# Minibinder replacements at the YofA interface

The target is the HTH-type transcriptional regulator YofA from Bacillus velezensis.

Target sequence: MESGDLKIFQAVARKGSISKAAESLHYVQSNVTNRIQQLERQLQTQLFYRTNRGMTLTPAGENLLKDADRILQLLHEAQKTAQEAGDPNGPLRIGSLETAAAVHLPQFFTEYCSRYPKVQLSLSTGDTHTLVQHILHYELDGAFVYGPVEYEDLEQVAVFQEELVLASNKREGSLQDLLREPILYFAAGCSHRRKIKNILKEEAVPAHKIIEFGTLEAIIGAVQAGMGVSFLPASAVRYFQNRKNLFLHELPEQFRDMNISFIYQSDLFLTSAFEELLNGLKALPNGR

Starting binder sequence: HQFIPALYGEGVWRENVRLVQLFRRQIAELEKRGDAQARYLIRRRREMIGALERLLAFMAAGQ

Predicted complex (target, then binder):
């Protein structure tokens, strides 16, 4: 069986759909179906349940996916190593939370790419759950998130110190009064959501409206329009403060600190591009 | 559980063997140099050979 058949299995497992897997691989859908069926015949077991919602893994399929992920990653890393010419080069696939990346990453990666022009940097955004899943499945090499994350298989490096603040269109007001307004929430992961819940509990604010937003700019615009308040990094609020009706309010000291951490898989085979990324991150003057 | 060794023996085995052979040829050429960059590139390739050979041994065991 070719390594391409393992890639087909992996794509179907990850997409939950033969048609989406075929599209992502640029294969004909009937070829993907036939290869999956042939694989199941060879193993004399089902790897997928077919449901009205698509393809879901059987227990045997889940075991095969774990092995497929590790084998395909090793072969991918070997191919990258064979192409090394001494200078850092090749793909570097990095994820980030939008709010975590807004201030620090543009300057850092501008300097990185200037120093290592043969590295093909890819920077994407997502929520923490999605970013962690992509790292565990070797779809990203690493990601910037609010730390710490609670995953045994991930290495974590604290890289930026941030201050959490409450953004409002009001120059003045008690924290308790401001928190009675709707909370405009940016999905930054479980630890961020938990911190917000703890703040609301400590300030004795009753249950109220939470409105979710997909982008930092949309949240800032909604705050400025008076739709509500938001918990954001102080650096993000200050970036937009040259606009009217945007003010930051301090939180109690126990809630102010937030660290941006870089996370990656602990068993990742480190390329020279990735080693130089880590060296650059560790050389930053991170949190006090 | 036997799925990986039995299923992937030919295709993954072939690619793994091809890469090990490629790295050995690249090391032989790099050994003709004597500079620090060549030593770095040799080390990287030797590390990858080790990982690939462990996978080959796992696949050969049929476990």
């Amino acid at each position: 069986m070719e390594s391409g058949d393992l890639k087909i299995f992996q794509a179907v497992a990850r997409k939950g759909s033969i048609s989406k897997a075929a599209e992502s691989l640029h294969y004909v859908q009937s070829n993907v179906t036939n290869r999956i069926q042939q694989l199941e015949r060879q193993l004399q077991t089902q790897l997928f349940y077919r449901t009205n919602r698509g393809m879901t893994l059987t227990p045997a399929g889940e075991n095969l996916l774990k092995d497929a992920d590790r084998i395909l990653q090793l072969l991918h890393e070997a191919q990258k190593t064979a192409q090394e010419a001494g200078d850092p080069n090749g793909p570097l696939r990095i994820g980030s939370l939008e709010t975590a990346a807004a201030v620090h990453l543009p300057q850092f990666f501008t300097e990185y790419c200037s120093r290592y022009p043969k590295v093909q940097l890819s920077l994407s955004t997502g929520d923490t759950h999605t970013l962690v899943q992509h790292i565990l499945h070797y779809e990203l090499d690493g990601a910037f998130v609010y730390g710490p994350v609670e995953y045994e298989d991930l290495e974590q490096v604290a890289v930026f110190q941030e201050e959490l603040v409450l953004a409002s269109n009001k120059r003045e007001g008690s924290l308790q009064d401001l928190l009675r307004e709707p909370i405009l929430y940016f999905a930054a992961g479980c630890s961020h959501r938990r911190k917000i819940k703890n703040i609301l509990k400590e300030e004795a604010v009753p249950a109220h409206k939470i409105i979710e937003f997909g982008t930092l700019e949309a949240i800032i615009g909604a705050v400025q329009a008076g739709m509500g308040v938001s918990f954001l990094p102080a650096s993000a609020v200050r970036y937009f403060q040259n606009r009217k009706n945007l003010f930051l309010h301090e939180l109690p000291e126990q809630f102010r600190d937030m660290n941006i951490s870089f996370i990656y898989q602990s068993d990742l085979f480190l390329t020279s591009a990735f080693e130089e990324l880590l060296n650059g991150l560790k050389a930053l003057p991170n949190g006090r | 559980h036997q799925f990986i060794p039995a299923l992937y023996g030919e295709g993954v085995w072939r690619e793994n063997v091809r890469l090990v052979q490629l790295f050995r040829r690249q090391i032989a050429e790099l050994e003709k140099r004597g500079d620090a960059q060549a030593r770095y590139l040799i080390r990287r390739r030797r590390e990858m050979i080790g990982a690939l050979e462990r996978l080959l041994a796992f696949m050969a065991a049929g476990q």

None of these binders has been made or assayed, so all structures and binding outcomes are computed predictions.

## Leucines facing target Ile71 to Ala78

Under Leu55Ile, predicted binding is worse than for the starting design, which remains the baseline. Leu55, on the binder's third helix, rests against target Ile71 and Leu74. Isoleucine is just as hydrophobic but branches closer to the backbone, so the likely problem is shape. The variant has no reliable modelled pose in which to check this.

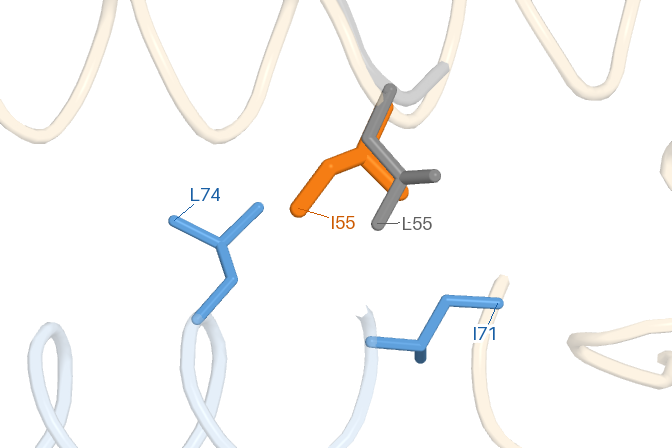
Leu55Ile is overlaid on the earlier pose beside target Ile71 and Leu74, with the old side chain gray, the new one orange and target residues blue. Only one of the repeated predictions is pictured each time, with dashes for its possible hydrogen bonds; some don't hold up in repeat predictions, and the text doesn't count them.

After Leu19Thr, the binder is predicted to lose affinity relative to the baseline. Leu19, on the binder's second helix, lies against target Ala78. Threonine is shorter and partly polar, and may cover the alanine's methyl group poorly, although the variant's placement is too uncertain to assign contacts.

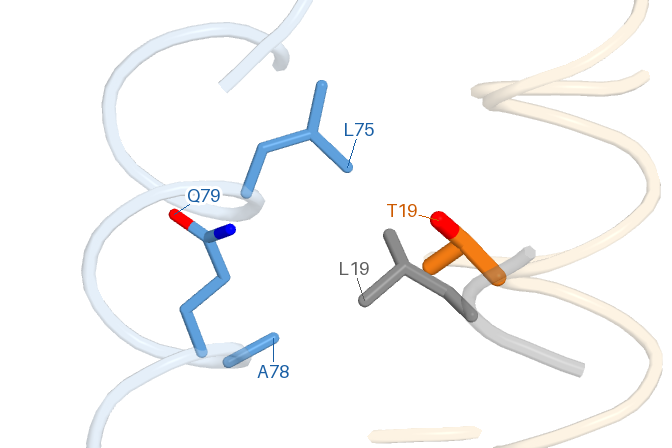
Leu19Thr is shown with target Leu75, Ala78 and Gln79.

Taken alone, the Leu19Asn variant is expected to bind far less tightly than the baseline. Asparagine is close to leucine in outline but would offer target Ala78 a polar amide, and again no dependable pose emerges. Both replacements suggest that this position needs a nonpolar side chain that sits comfortably in a helix. Leu19 stays.

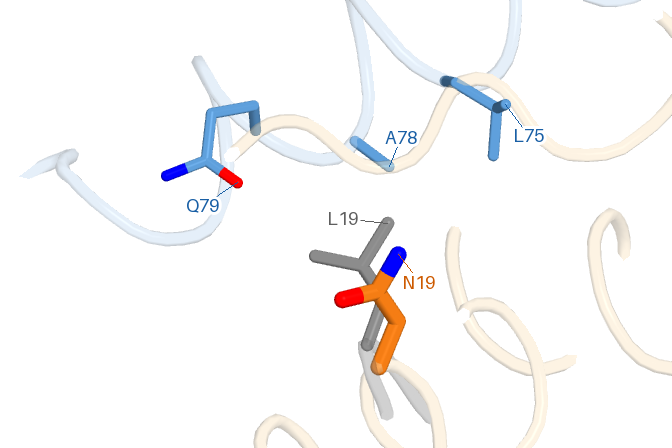
Leu19Asn is overlaid on the earlier pose near target Leu75, Ala78 and Gln79.

## Around target Arg70, Ala82 and Leu43

Under Phe58Glu, the modelled interface becomes stronger, and the variant becomes the baseline. Phe58, near the end of the binder's third helix, has no consistent partner, whereas glutamate forms a salt bridge with target Arg70. Trading an idle ring for a complementary charge probably explains the gain. Elsewhere, binder Glu15 picks up a hydrogen bond to target Ser3, and binder Arg45 settles against target Thr81.

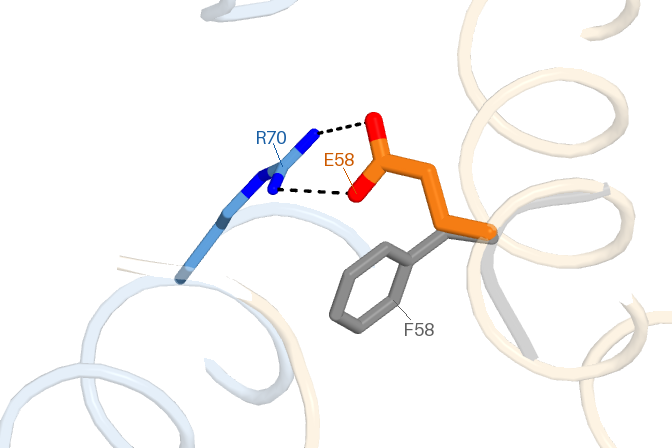
Phe58Glu is shown beside target Arg70, with the earlier binder overlaid on the variant's pose.

Gln26Trp is flagged for a large predicted loss of affinity and is not kept. Gln26, on the binder's second helix, hydrogen-bonds to the backbone of target Ala82, while tryptophan only leans on that residue. Binder Tyr40 gains contact with target Gly86, but binder Leu19 leaves target Ala78 and binder Arg45 loses its bond to the backbone of target Glu84. The bulky ring seems both to remove a polar anchor and to disturb its neighbours.

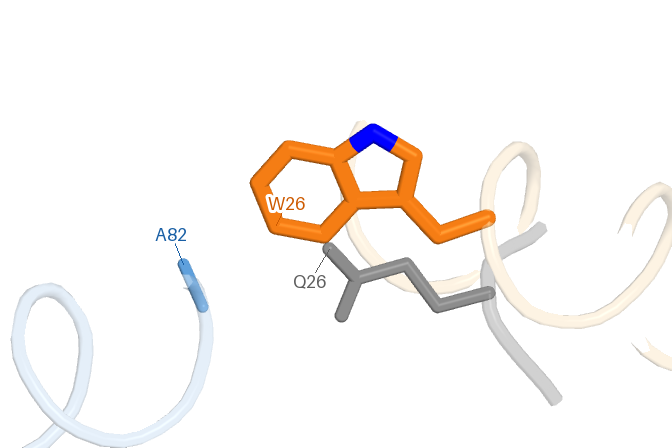
Gln26Trp is shown with target Ala82.

Under Leu7Glu and Phe23Ile together, predicted binding is far worse, and neither is carried forward. In the baseline, Leu7 on the binder's first helix touches target Leu43, and Phe23 on its second helix spans target Ala78, Thr81 and Ala82. The variant cannot be placed with confidence. A charge beside a leucine could be costly, as could the loss of a broad ring, but this step cannot separate the effects.

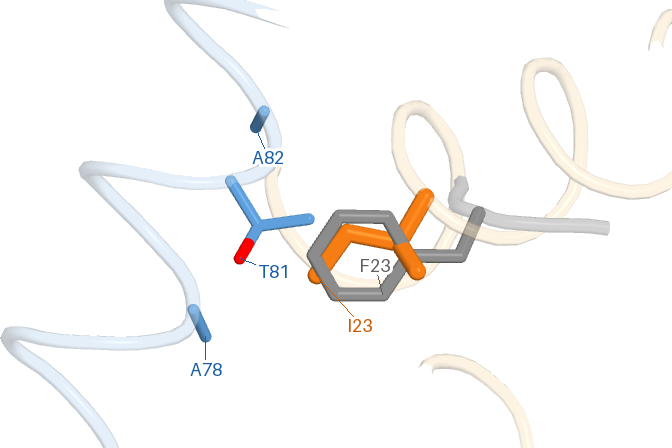
Phe23Ile is shown with target Ala78, Thr81 and Ala82.

## Polar contacts at target Ser3 and Arg70

After Glu15Asn, the binder shows a large computed loss in affinity relative to the baseline. Glu15, on the binder's second helix, hydrogen-bonds to target Ser3. Asparagine can also form hydrogen bonds, but it is shorter and neutral and may not reach the serine. Its actual contacts are unknown because the pose is unreliable.

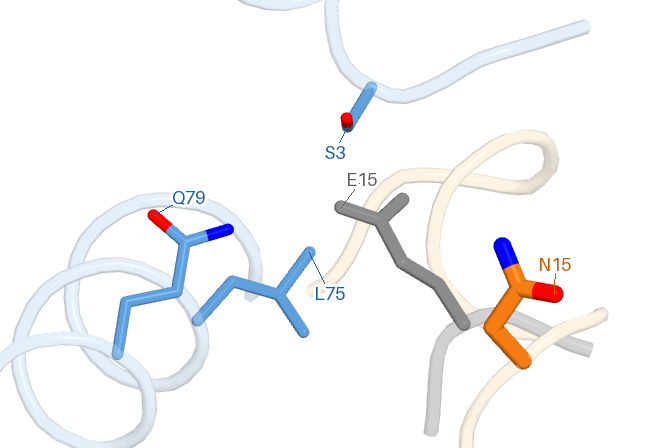
Glu15Asn is overlaid on the earlier pose near target Ser3, Leu75 and Gln79.

On its own, Glu15His is also expected to make binding far weaker than the baseline's. It replaces the carboxylate that meets target Ser3 with a stiff, mostly neutral ring, and yields no trustworthy pose. Together with the asparagine result, this suggests that polarity is not enough, and that glutamate's reach, charge or both matter. Glu15 stays.

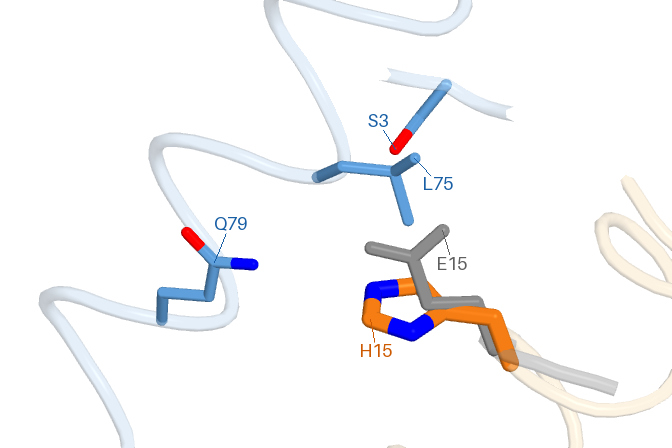
Glu15His is overlaid on the earlier pose near target Ser3, Leu75 and Gln79.

Under Glu58Ala, the modelled interface becomes weaker, so the baseline keeps Glu58. Alanine gives up the salt bridge to target Arg70 and finds no lasting contact of its own. Other contacts shift both ways: for example, binder Glu15 gains a hydrogen bond to target Gln79, while binder Met48 parts from target Leu74. Since phenylalanine and alanine both rank below glutamate, the benefit probably comes from the charge pair and not simply from removing the ring.

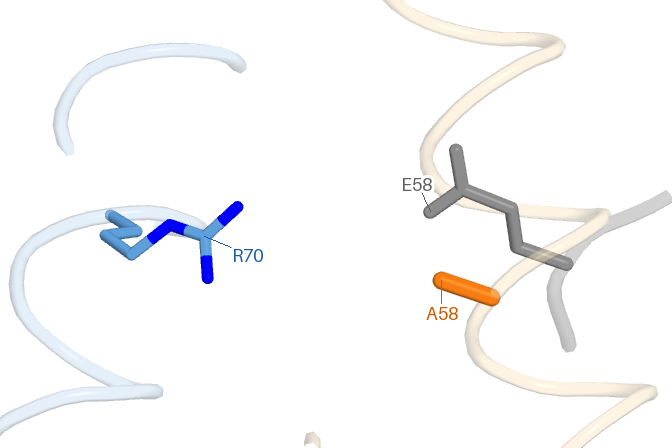
Glu58Ala is shown with target Arg70.

## Target Asp267 to Glu275 and the neighbouring helix

Arg44Leu is flagged for a steep drop in predicted affinity and is set aside. Arg44, on the binder's third helix, forms a salt bridge with target Glu84, lies against target Phe269 and Thr271, and hydrogen-bonds to the target backbone at Leu270 and Thr271. A leucine side chain can supply none of those polar links, and the variant has no well-defined pose. The arginine probably serves as a tie between these separate target loops.

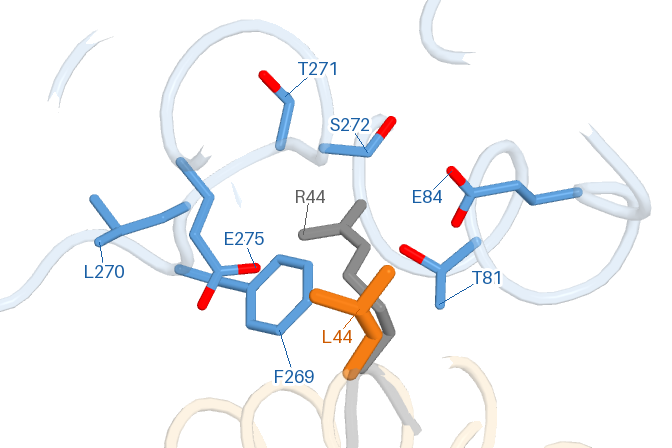
Arg44Leu is overlaid on the earlier pose among target residues including Glu84, Phe269, Leu270 and Thr271.

Under Ala51Arg, predicted binding is far better, and this variant becomes the baseline. Ala51, on the binder's third helix, only grazes target Leu74. Arginine lies along target Leu74 and Phe269, forms a salt bridge with target Glu77 and hydrogen-bonds to the backbone of target Asp267. The site appears to suit both parts of the side chain, with nonpolar surface for the stem and oxygen atoms for the charged tip. Contacts also rearrange around the binder's first helix, where Phe3 gains target Leu43 and Leu64 as Leu7 leaves Leu43, and binder Ile4 takes over from Tyr8 at target Asp67.

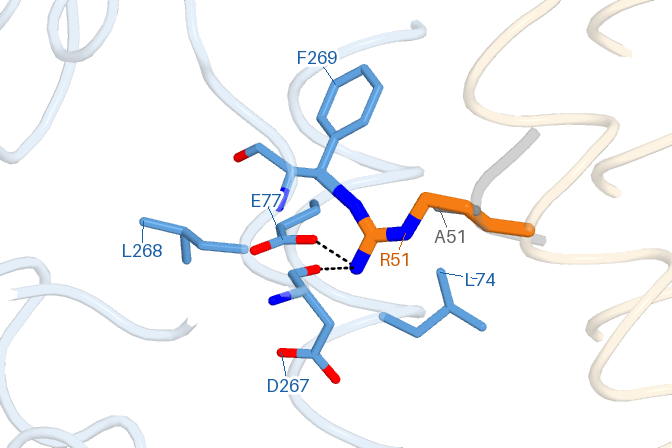
Ala51Arg is shown with target Leu74, Glu77, Asp267, Leu268 and Phe269.

After Phe23Leu, the binder is predicted to lose affinity relative to the baseline, which keeps Phe23. Leucine still meets target Thr81 and Ala82 but misses Ala78, which the ring also covers. Some packing near the binder's N-terminus is exchanged as well. A broad aromatic face probably fits this patch of small residues better than a smaller aliphatic group, a reading consistent with the earlier paired step containing Phe23Ile.

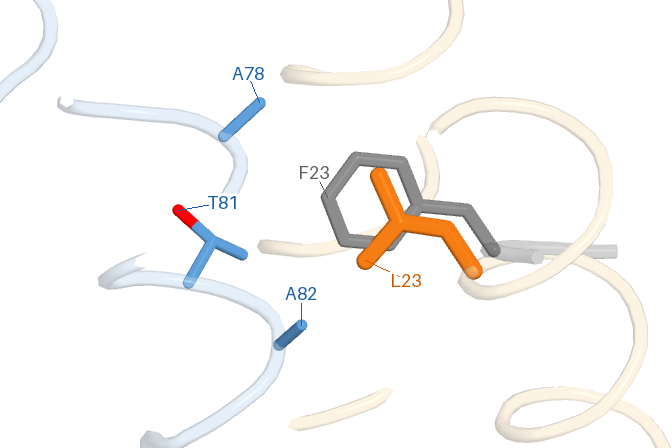
Phe23Leu is shown with target Ala78, Thr81 and Ala82.

Taken alone, the Arg43Ile variant is expected to bind less tightly than the baseline, so Arg43 stays. This arginine on the binder's third helix only brushes target Glu275, and isoleucine makes no steady contact. The salt bridge between binder Arg51 and target Glu77 also disappears. That indirect loss, or less positive charge near an acidic surface, may be responsible; the position's own contacts explain little.

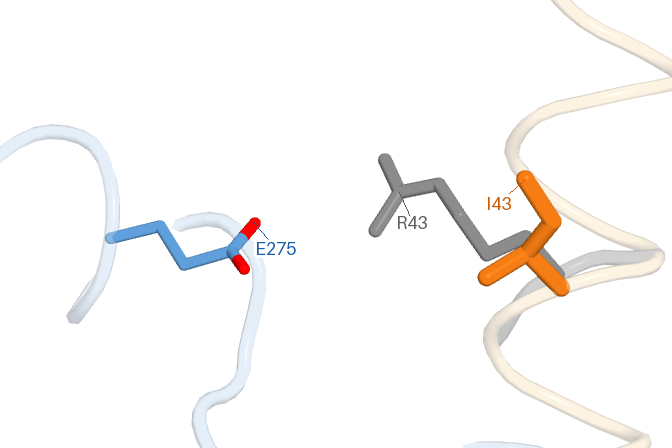
Arg43Ile is shown with target Glu275.

## The target's N-terminus and Leu75

Under Glu10Ser and Asn16Val together, the modelled interface becomes stronger, and both are carried forward. Glu10, in the loop after the binder's first helix, hydrogen-bonds to the backbone of target Met1, which serine only skims. On the binder's second helix, Asn16 has marginal contact with target Leu74 and Leu75, and valine has marginal contact with Leu75 alone. These contacts do not explain the gain, and neither replacement can be credited separately.

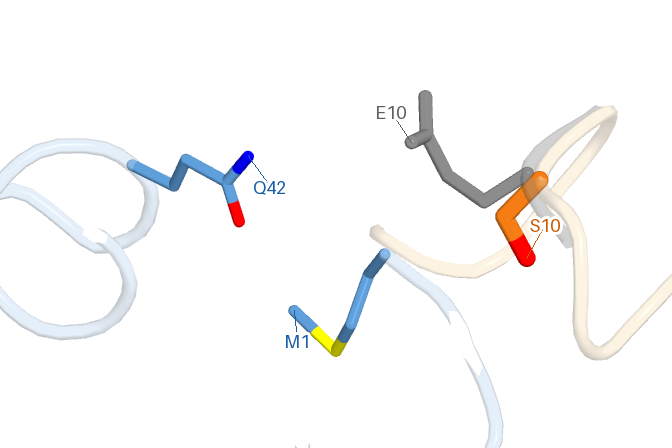
Glu10Ser is shown with target Met1 and Gln42.

## The interface as a whole

The best design of the series carries Glu10Ser, Asn16Val, Ala51Arg and Phe58Glu, and its predicted binding is far better than that of the starting design.

Final binder sequence: HQFIPALYGSGVWREVVRLVQLFRRQIAELEKRGDAQARYLIRRRREMIGRLERLLAEMAAGQ

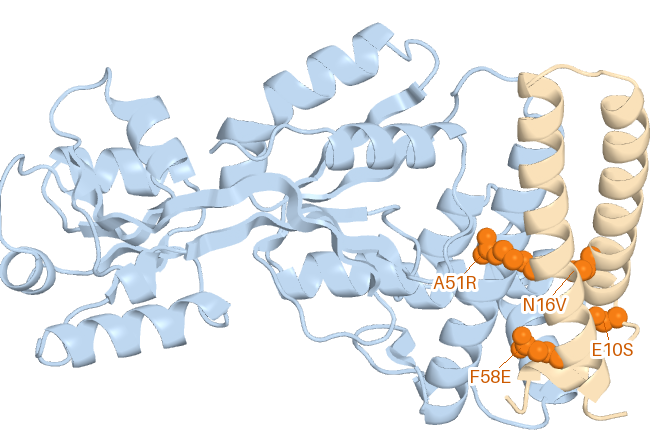
The whole final complex shows the target in pale blue and the binder in pale orange, with side chains that differ from the start as orange spheres.

The predictions favor a binder that lays nonpolar side chains along the target helix from Ile71 to Ala82. Leucine is preferred at binder positions 19 and 55, and phenylalanine at 23. Binder Met48 and Leu52 extend this surface, and Phe3 covers the patch around target Leu43 and Leu64, though no step varies them.

Around that core, the predictions favor long polar side chains matched to nearby partners. On the binder's third helix, Arg44 links target Glu84 to the backbone at Leu270, Arg51 reaches target Glu77 and the backbone at Asp267, and Glu58 pairs with target Arg70. On its second helix, Glu15 bonds to target Ser3, and Gln26 to the backbone of target Ala82. Binder Arg43 and the combination of Ser10 with Val16 are also preferred, for less clear reasons.

The predictions argue against shorter polar residues at binder position 19, branching near the backbone at 55, a smaller side chain at 23 and a bulky ring at 26. They also disfavor giving up the charged side chains at 15, 43, 44, 51 and 58.